A methionine in the middle of a target helix marked the site studied here, on a bAvd-like domain-containing protein from Burkholderiales. Leucines lay to one side of it and polar and charged residues to the other. The binder was a helical miniprotein of 73 residues.

Target sequence: MARTQSIHAEAGMHRKLVLFATQLEGYLMHFPHCHKYTLTQAIRQAYVDVYNLVTECQKRYHKKTTLTQLDVRHEQLRMLINLAHELKLFDYSAGRKDNELPGEHRHLVLSRMVDELGRMIGGWLKSEILGPEPLNAVEA

Starting binder: DPRLEKKIRMFIISIESVLDDVKDPEDRAEAESLLRALKRLKKSGGGNRPEAKKAVREAERITLRIYKKLIEQ

This is the structural model for those sequences.
Amino acid sequence: MARTQSIHAEAGMHRKLVLFATQLEGYLMHFPHCHKYTLTQAIRQAYVDVYNLVTECQKRYHKKTTLTQLDVRHEQLRMLINLAHELKLFDYSAGRKDNELPGEHRHLVLSRMVDELGRMIGGWLKSEILGPEPLNAVEA
Amino acid sequence: DPRLEKKIRMFIISIESVLDDVKDPEDRAEAESLLRALKRLKKSGGGNRPEAKKAVREAERITLRIYKKLIEQ
Repeated sequence: MARTQSIHAEAGMHRKLVLFATQLEGYLMHFPHCHKYTLTQAIRQAYVDVYNLVTECQKRYHKKTTLTQLDVRHEQLRMLINLAHELKLFDYSAGRKDNELPGEHRHLVLSRMVDELGRMIGGWLKSEILGPEPLNAVEA
Repeated sequence: DPRLEKKIRMFIISIESVLDDVKDPEDRAEAESLLRALKRLKKSGGGNRPEAKKAVREAERITLRIYKKLIEQ
């Protein structure tokens, strides 16, 4: 039923968040220490906000407002990761054994994961507006 | 435009969160002026599209400059 598929989508969201957090922290640890209390902290806070809002959305019966807040905080997370790329922060410690990928590739990895989360959030928001079952699953 | 409206809301939150850390008075004044403009656009549902796009571009630019200067301090 549509309810069962929605539960699987929510579990998939949580799993993707955990995979993202693992990758994110692995790359953030190479940022210069002088950024620890500026951009690095802002990125971590944005992730924590996203994570907490996903958890809240999973528990609320009426979640449209919370999903809208989640959508905005996800956009903030994307913006801050792109900002770190603009500031060349993914380039630090590149080529070390524990950080072998070039900075451009590390940004691409995170960007793909953030985009996937965005698509899942967008789908979740659309489902909340339309209800548990698609009104027009297919044309004809 | 829902995408522009989302970015406006996002930049309001982002600029507010860093504003107290901005030491350069010209940057602070510019950020505060832009924050007021973004809040007006939020109330109008994004205003006209060229105005909203301009405000988002300026928000991207000032945010980058703020974090670059914080790093260099």

Every structure described here, and every gain, loss or neutral effect, was a computed estimate and not a measurement. At the start, the binder's first helix lay along the target from Asp71 to Met79, while its third helix met target Met79, Leu83, Leu87, Leu39, Thr38 and His35. Each mutant was made from, and compared with, the best design so far, called the working design.

The mutant R9M with Y67F was expected to hurt binding severely. Binder Arg9 had rested against target Val72, and binder Tyr67 against target Leu39 and Leu83. With a charge and a hydroxyl removed, the complex could not be modelled reliably, and neither replacement could be singled out.

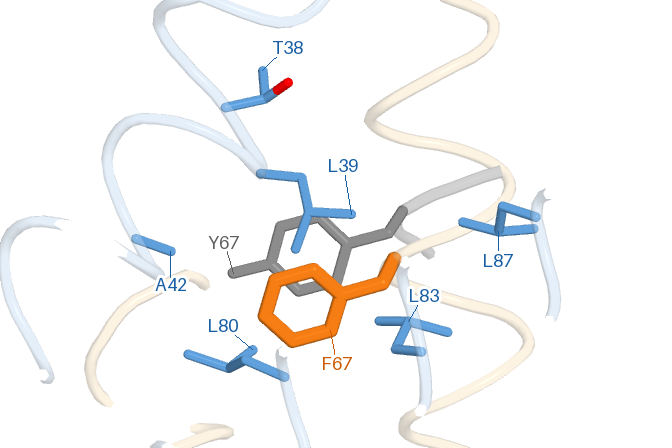
Y67F near target Leu39, Leu80 and Leu83, with the old side chain gray, the new one orange and target residues blue. The close-ups each come from a single predicted structure, whose polar contacts are dashed; a bond that most other predictions lack is treated as absent in the text.

Combining S44T, E60F and Y67F was expected to help, and this mutant became the working design. Binder position 44, in the second helix, stayed clear of the target. In the third helix, Glu60 had made no lasting contact, but Phe60 lay against target Met79, Asn82, Leu83 and Glu86. Binder Phe67 kept the tyrosine's partners and added target Thr38, Ala42 and Leu80. Both rings plausibly gained by covering nonpolar surface, though their contributions were not separated. Since Y67F was tolerated here, suspicion for the earlier loss fell on R9M.

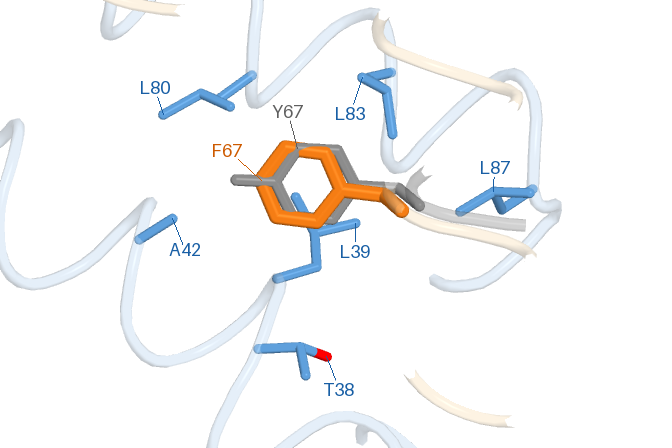
Y67F among target Thr38, Leu39, Ala42, Leu80 and Leu83.

S14G, L64F and F67E together were expected to hurt badly. No dependable placement emerged. Binder Ser14 had hydrogen-bonded to target Gln76, and glycine lacks the necessary hydroxyl. Binder Leu64 gave way to a bulkier ring, and Glu67 would have brought a charge among the target's leucines, probably at considerable cost.

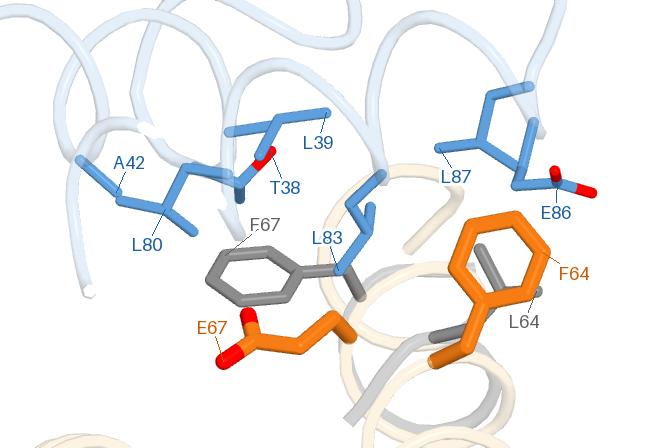
F67E and L64F overlaid on the earlier pose, near target Leu39, Leu83 and Leu87.

A large loss was also expected from P50A, F60Q and F67Y. Binder position 50 touched the target in neither form. Gln60 gave up the phenylalanine's contacts, while Tyr67 retained target Leu39, Leu80 and Leu83 but lost Thr38 and Ala42. The pattern supported the inference that this surface preferred nonpolar rings.

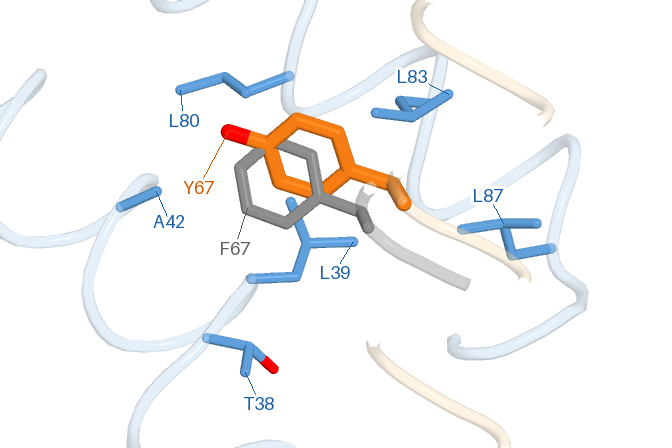
F67Y beside target Thr38, Leu39, Ala42 and Leu83.

Pairing F60D with L64F was expected to hurt greatly. The binder's position became uncertain. Its aspartate would have put a negative charge near target Glu86, and Phe64 may have crowded the space that leucine had occupied against target Leu83, Glu86 and Leu87.

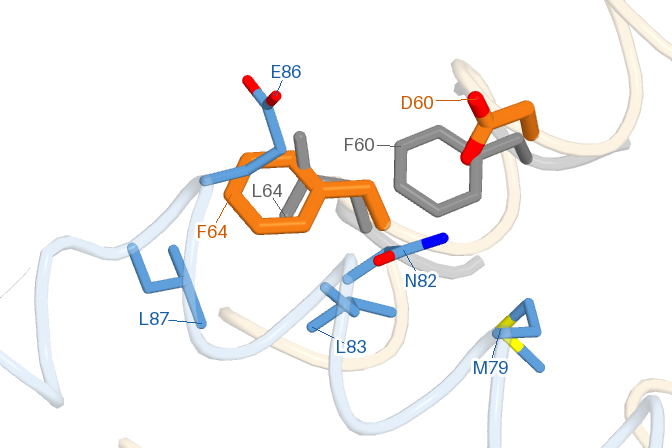
F60D and L64F overlaid on the earlier pose, by target Met79, Leu83 and Glu86.

The mutant F60Y, L64G and K68A was likewise expected to hurt severely. It yielded no trustworthy complex. Binder Leu64 and Lys68 had both touched target Leu87, so trimming them removed that cover, and glycine also tends to destabilize helices. Any effect of the new hydroxyl at binder position 60 was obscured.

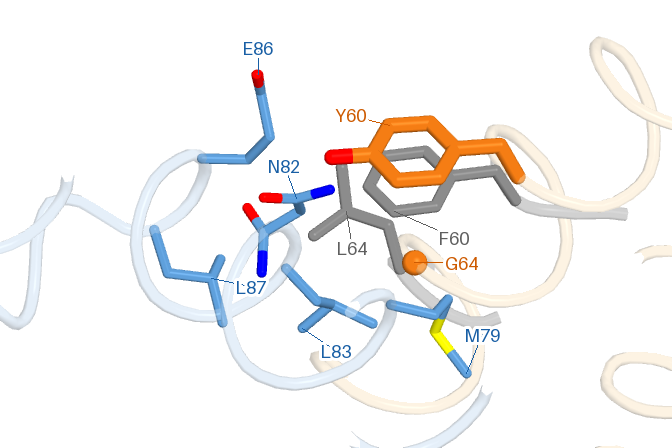
F60Y and L64G overlaid on the earlier pose, near target Met79, Leu83 and Leu87.

In the first helix, K6R with M10F was expected to do substantial harm. Binder Lys6 had formed a salt bridge with target Asp71, and binder Met10 had stretched across target Glu75, Gln76 and Met79. Arginine preserved the charge but changed its geometry, and a rigid ring may have fitted less well than flexible methionine. No reliable pose was available to check either idea.

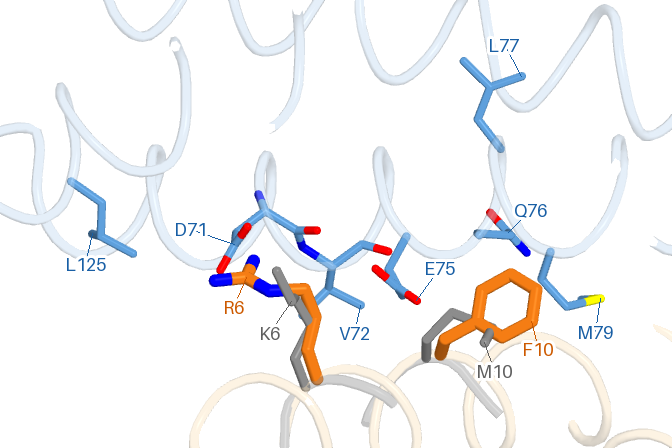
M10F and K6R overlaid on the earlier pose, facing target Asp71, Glu75, Gln76 and Met79.

The replacements M10N, F11Y and F60N were expected to hurt heavily. All three original binder side chains had touched target Met79. Making them more polar probably spoiled its nonpolar enclosure, and the modelled binder found no convincing position.

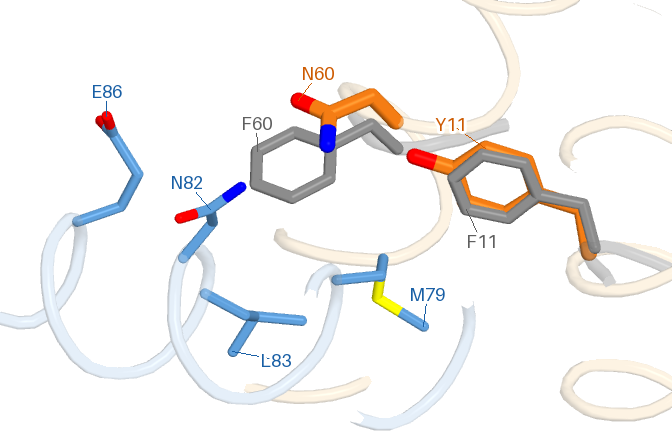
F60N and F11Y overlaid on the earlier pose, around target Met79 and Leu83.

For L64I, L70V and I71V, the expectation was a steep decline. These third-helix residues had reached target Leu83, Glu86 and Leu87, target Thr38, and target Cys34 and His35, respectively. The new side chains branch close to the backbone, which helices tend to disfavor, but with the placement unresolved the cause remained unclear.

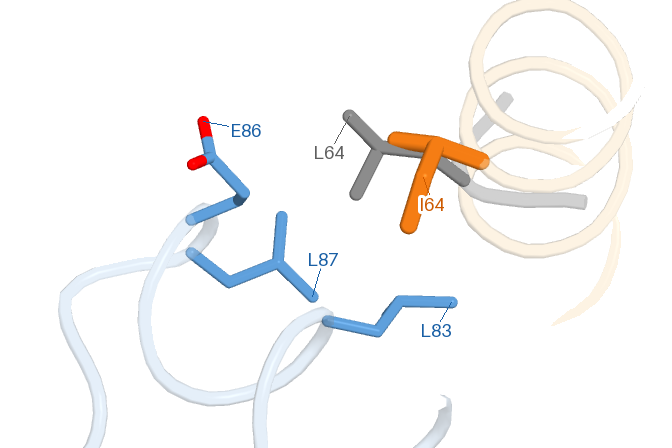
L64I overlaid on the earlier pose, beside target Leu83, Glu86 and Leu87.

F11R, F60Y and K68D were expected to hurt markedly. The binder shifted to a different pose, in which these positions left target Met79 and its neighbors. Arg11 hydrogen-bonded to the backbone of target Asn99, Tyr60 to that of target Glu100, and Asp68 to target His105. The new bonds apparently did not compensate for the original fit.

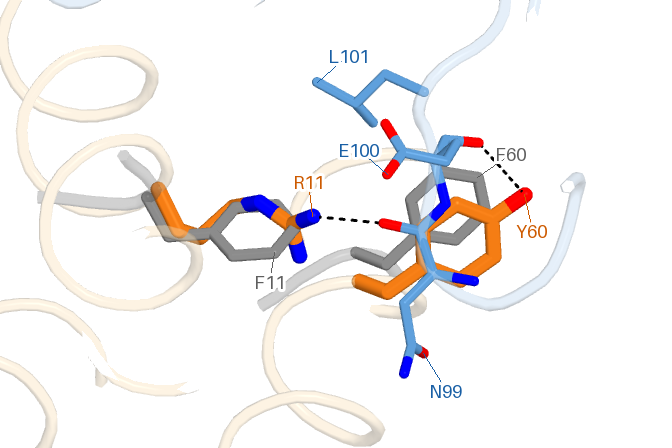
F60Y and F11R near target Asn99, Glu100 and Leu101, with the old binder overlaid on the new pose.

S14N with F60I was expected to weaken binding sharply. The interface could no longer be predicted with confidence. Asparagine may have disturbed binder Ser14's hydrogen bond to target Gln76, and isoleucine, although nonpolar, may have lacked the reach of the Phe60 ring.

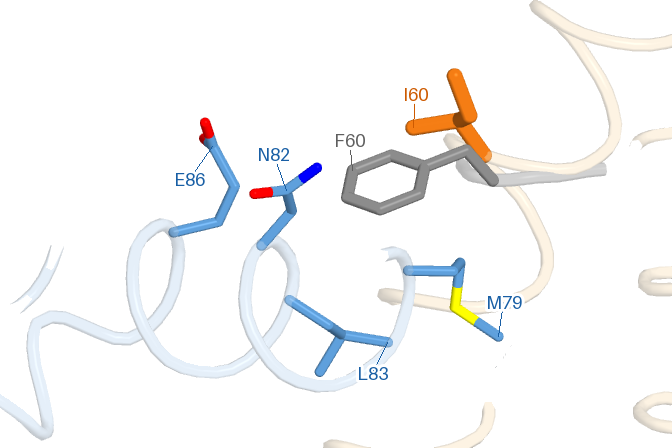
F60I overlaid on the earlier pose, near target Met79, Asn82, Leu83 and Glu86.

The pair S17Q and I71A was expected to help, and it was carried into the working design. Binder Ser17, in the first helix, had made no persistent contact, whereas the longer glutamine hydrogen-bonded to target Gln76, alongside binder Ser14. Binder Ala71 still touched target Cys34 and His35 despite its smaller size. The added bond was a plausible source of the gain, although alanine's preference for helices could also have contributed.

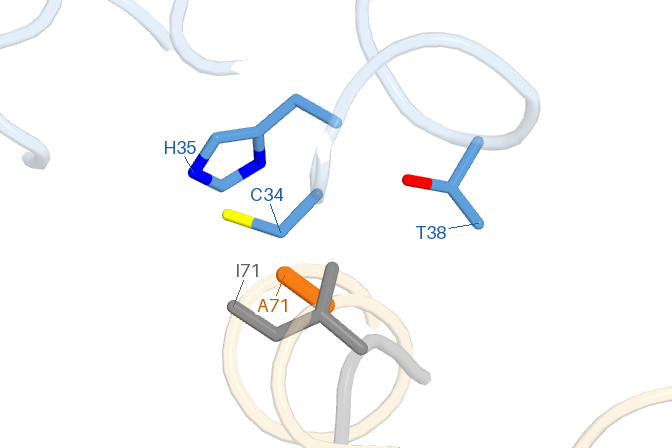
I71A next to target Cys34, His35 and Thr38.

A37T, E58H and L64A were expected to make little difference, and the working design was retained. Binder positions 37 and 58 stayed off the interface. Ala64 kept target Leu83 but lost Glu86 and Leu87, suggesting that those contacts were dispensable in this setting, and that lost bulk at position 64 was an unlikely sole explanation for earlier declines.

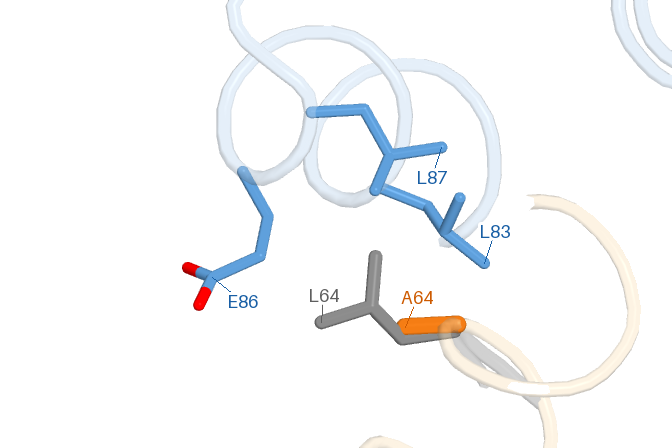
L64A facing target Leu83, Glu86 and Leu87.

K6R combined with K7M was expected to hurt a great deal. No credible arrangement was obtained. Both binder lysines had touched target Glu75, and Lys6 had paired with target Asp71. Reshaping one positive group and removing the other may have weakened the match to this acidic patch.

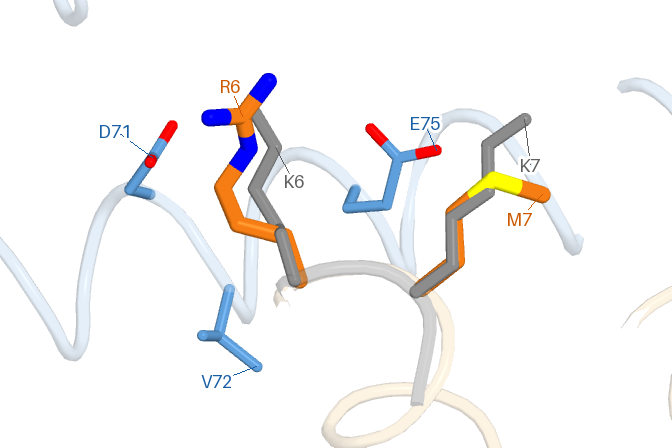
K6R and K7M overlaid on the earlier pose, by target Asp71, Val72 and Glu75.

A major loss was expected for F11V with A71G. Binder Val11 offered less surface to target Met79, and Gly71 lacked the methyl group that had met target Cys34 and His35. Both residues are also poorer helix formers, a possible further reason that the pose was left undetermined.

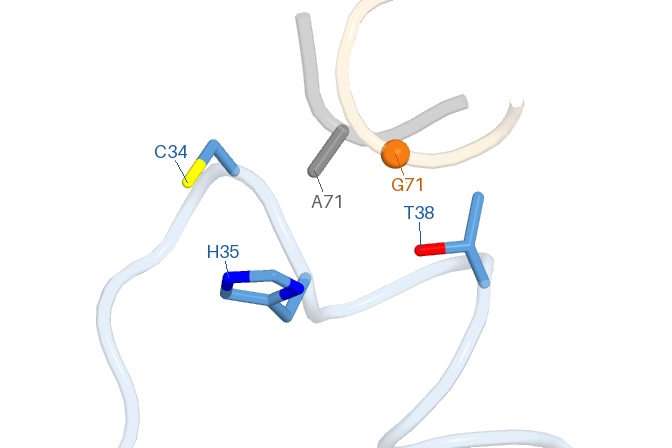
A71G overlaid on the earlier pose, near target Cys34 and His35.

The reversions Q17S and F60E were expected to hurt severely. Binder Ser17 lost the hydrogen bond to target Gln76, and binder Glu60 lost the ring's contacts with target Met79, Asn82, Leu83 and Glu86. Together they undid contacts gained in both improvements, which probably explained the decline.

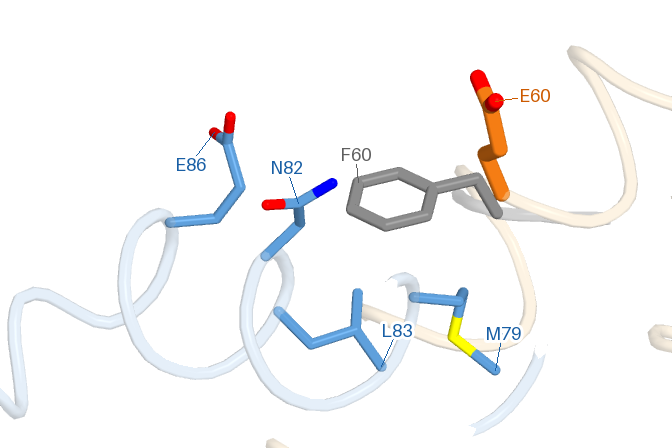
F60E opposite target Met79, Asn82, Leu83 and Glu86.

I13Q, F60K and T63F were expected to hurt, though more moderately. Binder position 13 only grazed the target in either form. Lys60 merely brushed target Leu83, while binder Phe63 met the same target residues as threonine had, Met79 and Leu83. A ring at position 63 apparently did not make up for the one lost at 60.

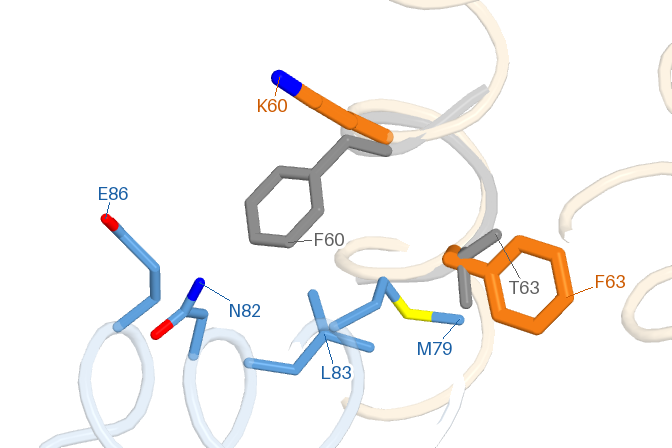
F60K and T63F near target Met79, Leu83 and Glu86.

The best design overall carried S17Q, S44T, E60F, Y67F and I71A. It was expected to bind far better than the starting binder, and its interface was predicted with confidence.

Final binder: DPRLEKKIRMFIISIEQVLDDVKDPEDRAEAESLLRALKRLKKTGGGNRPEAKKAVREAFRITLRIFKKLAEQ

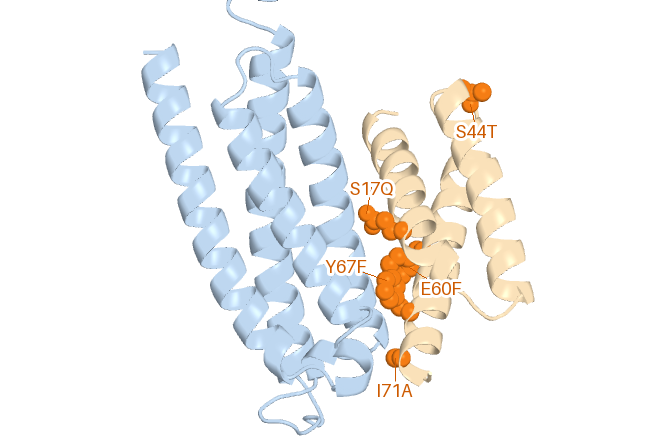
The whole final complex, with the target pale blue, the binder pale orange and side chains differing from the start shown as orange spheres.

The predictions favored a nonpolar center with polar partners along one edge, although every mutant combined replacements and individual roles remained inferences. In the binder's third helix, they favored phenylalanine at 60, over target Met79 and Leu83, and at 67, among target Leu39, Ala42, Leu80 and Leu83. Alanine sufficed at binder positions 64 and 71. In the first helix, they favored Met10 and Phe11 against target Met79, Ser14 and Gln17 as hydrogen-bond partners for target Gln76, Lys6 and Lys7 beside target Asp71 and Glu75, and Arg9 against target Val72. The changes to avoid, by the same predictions, were polar or charged side chains at binder positions 60 and 67, glycine in the contacting helices, and even seemingly conservative alterations to the lysines facing the acidic patch.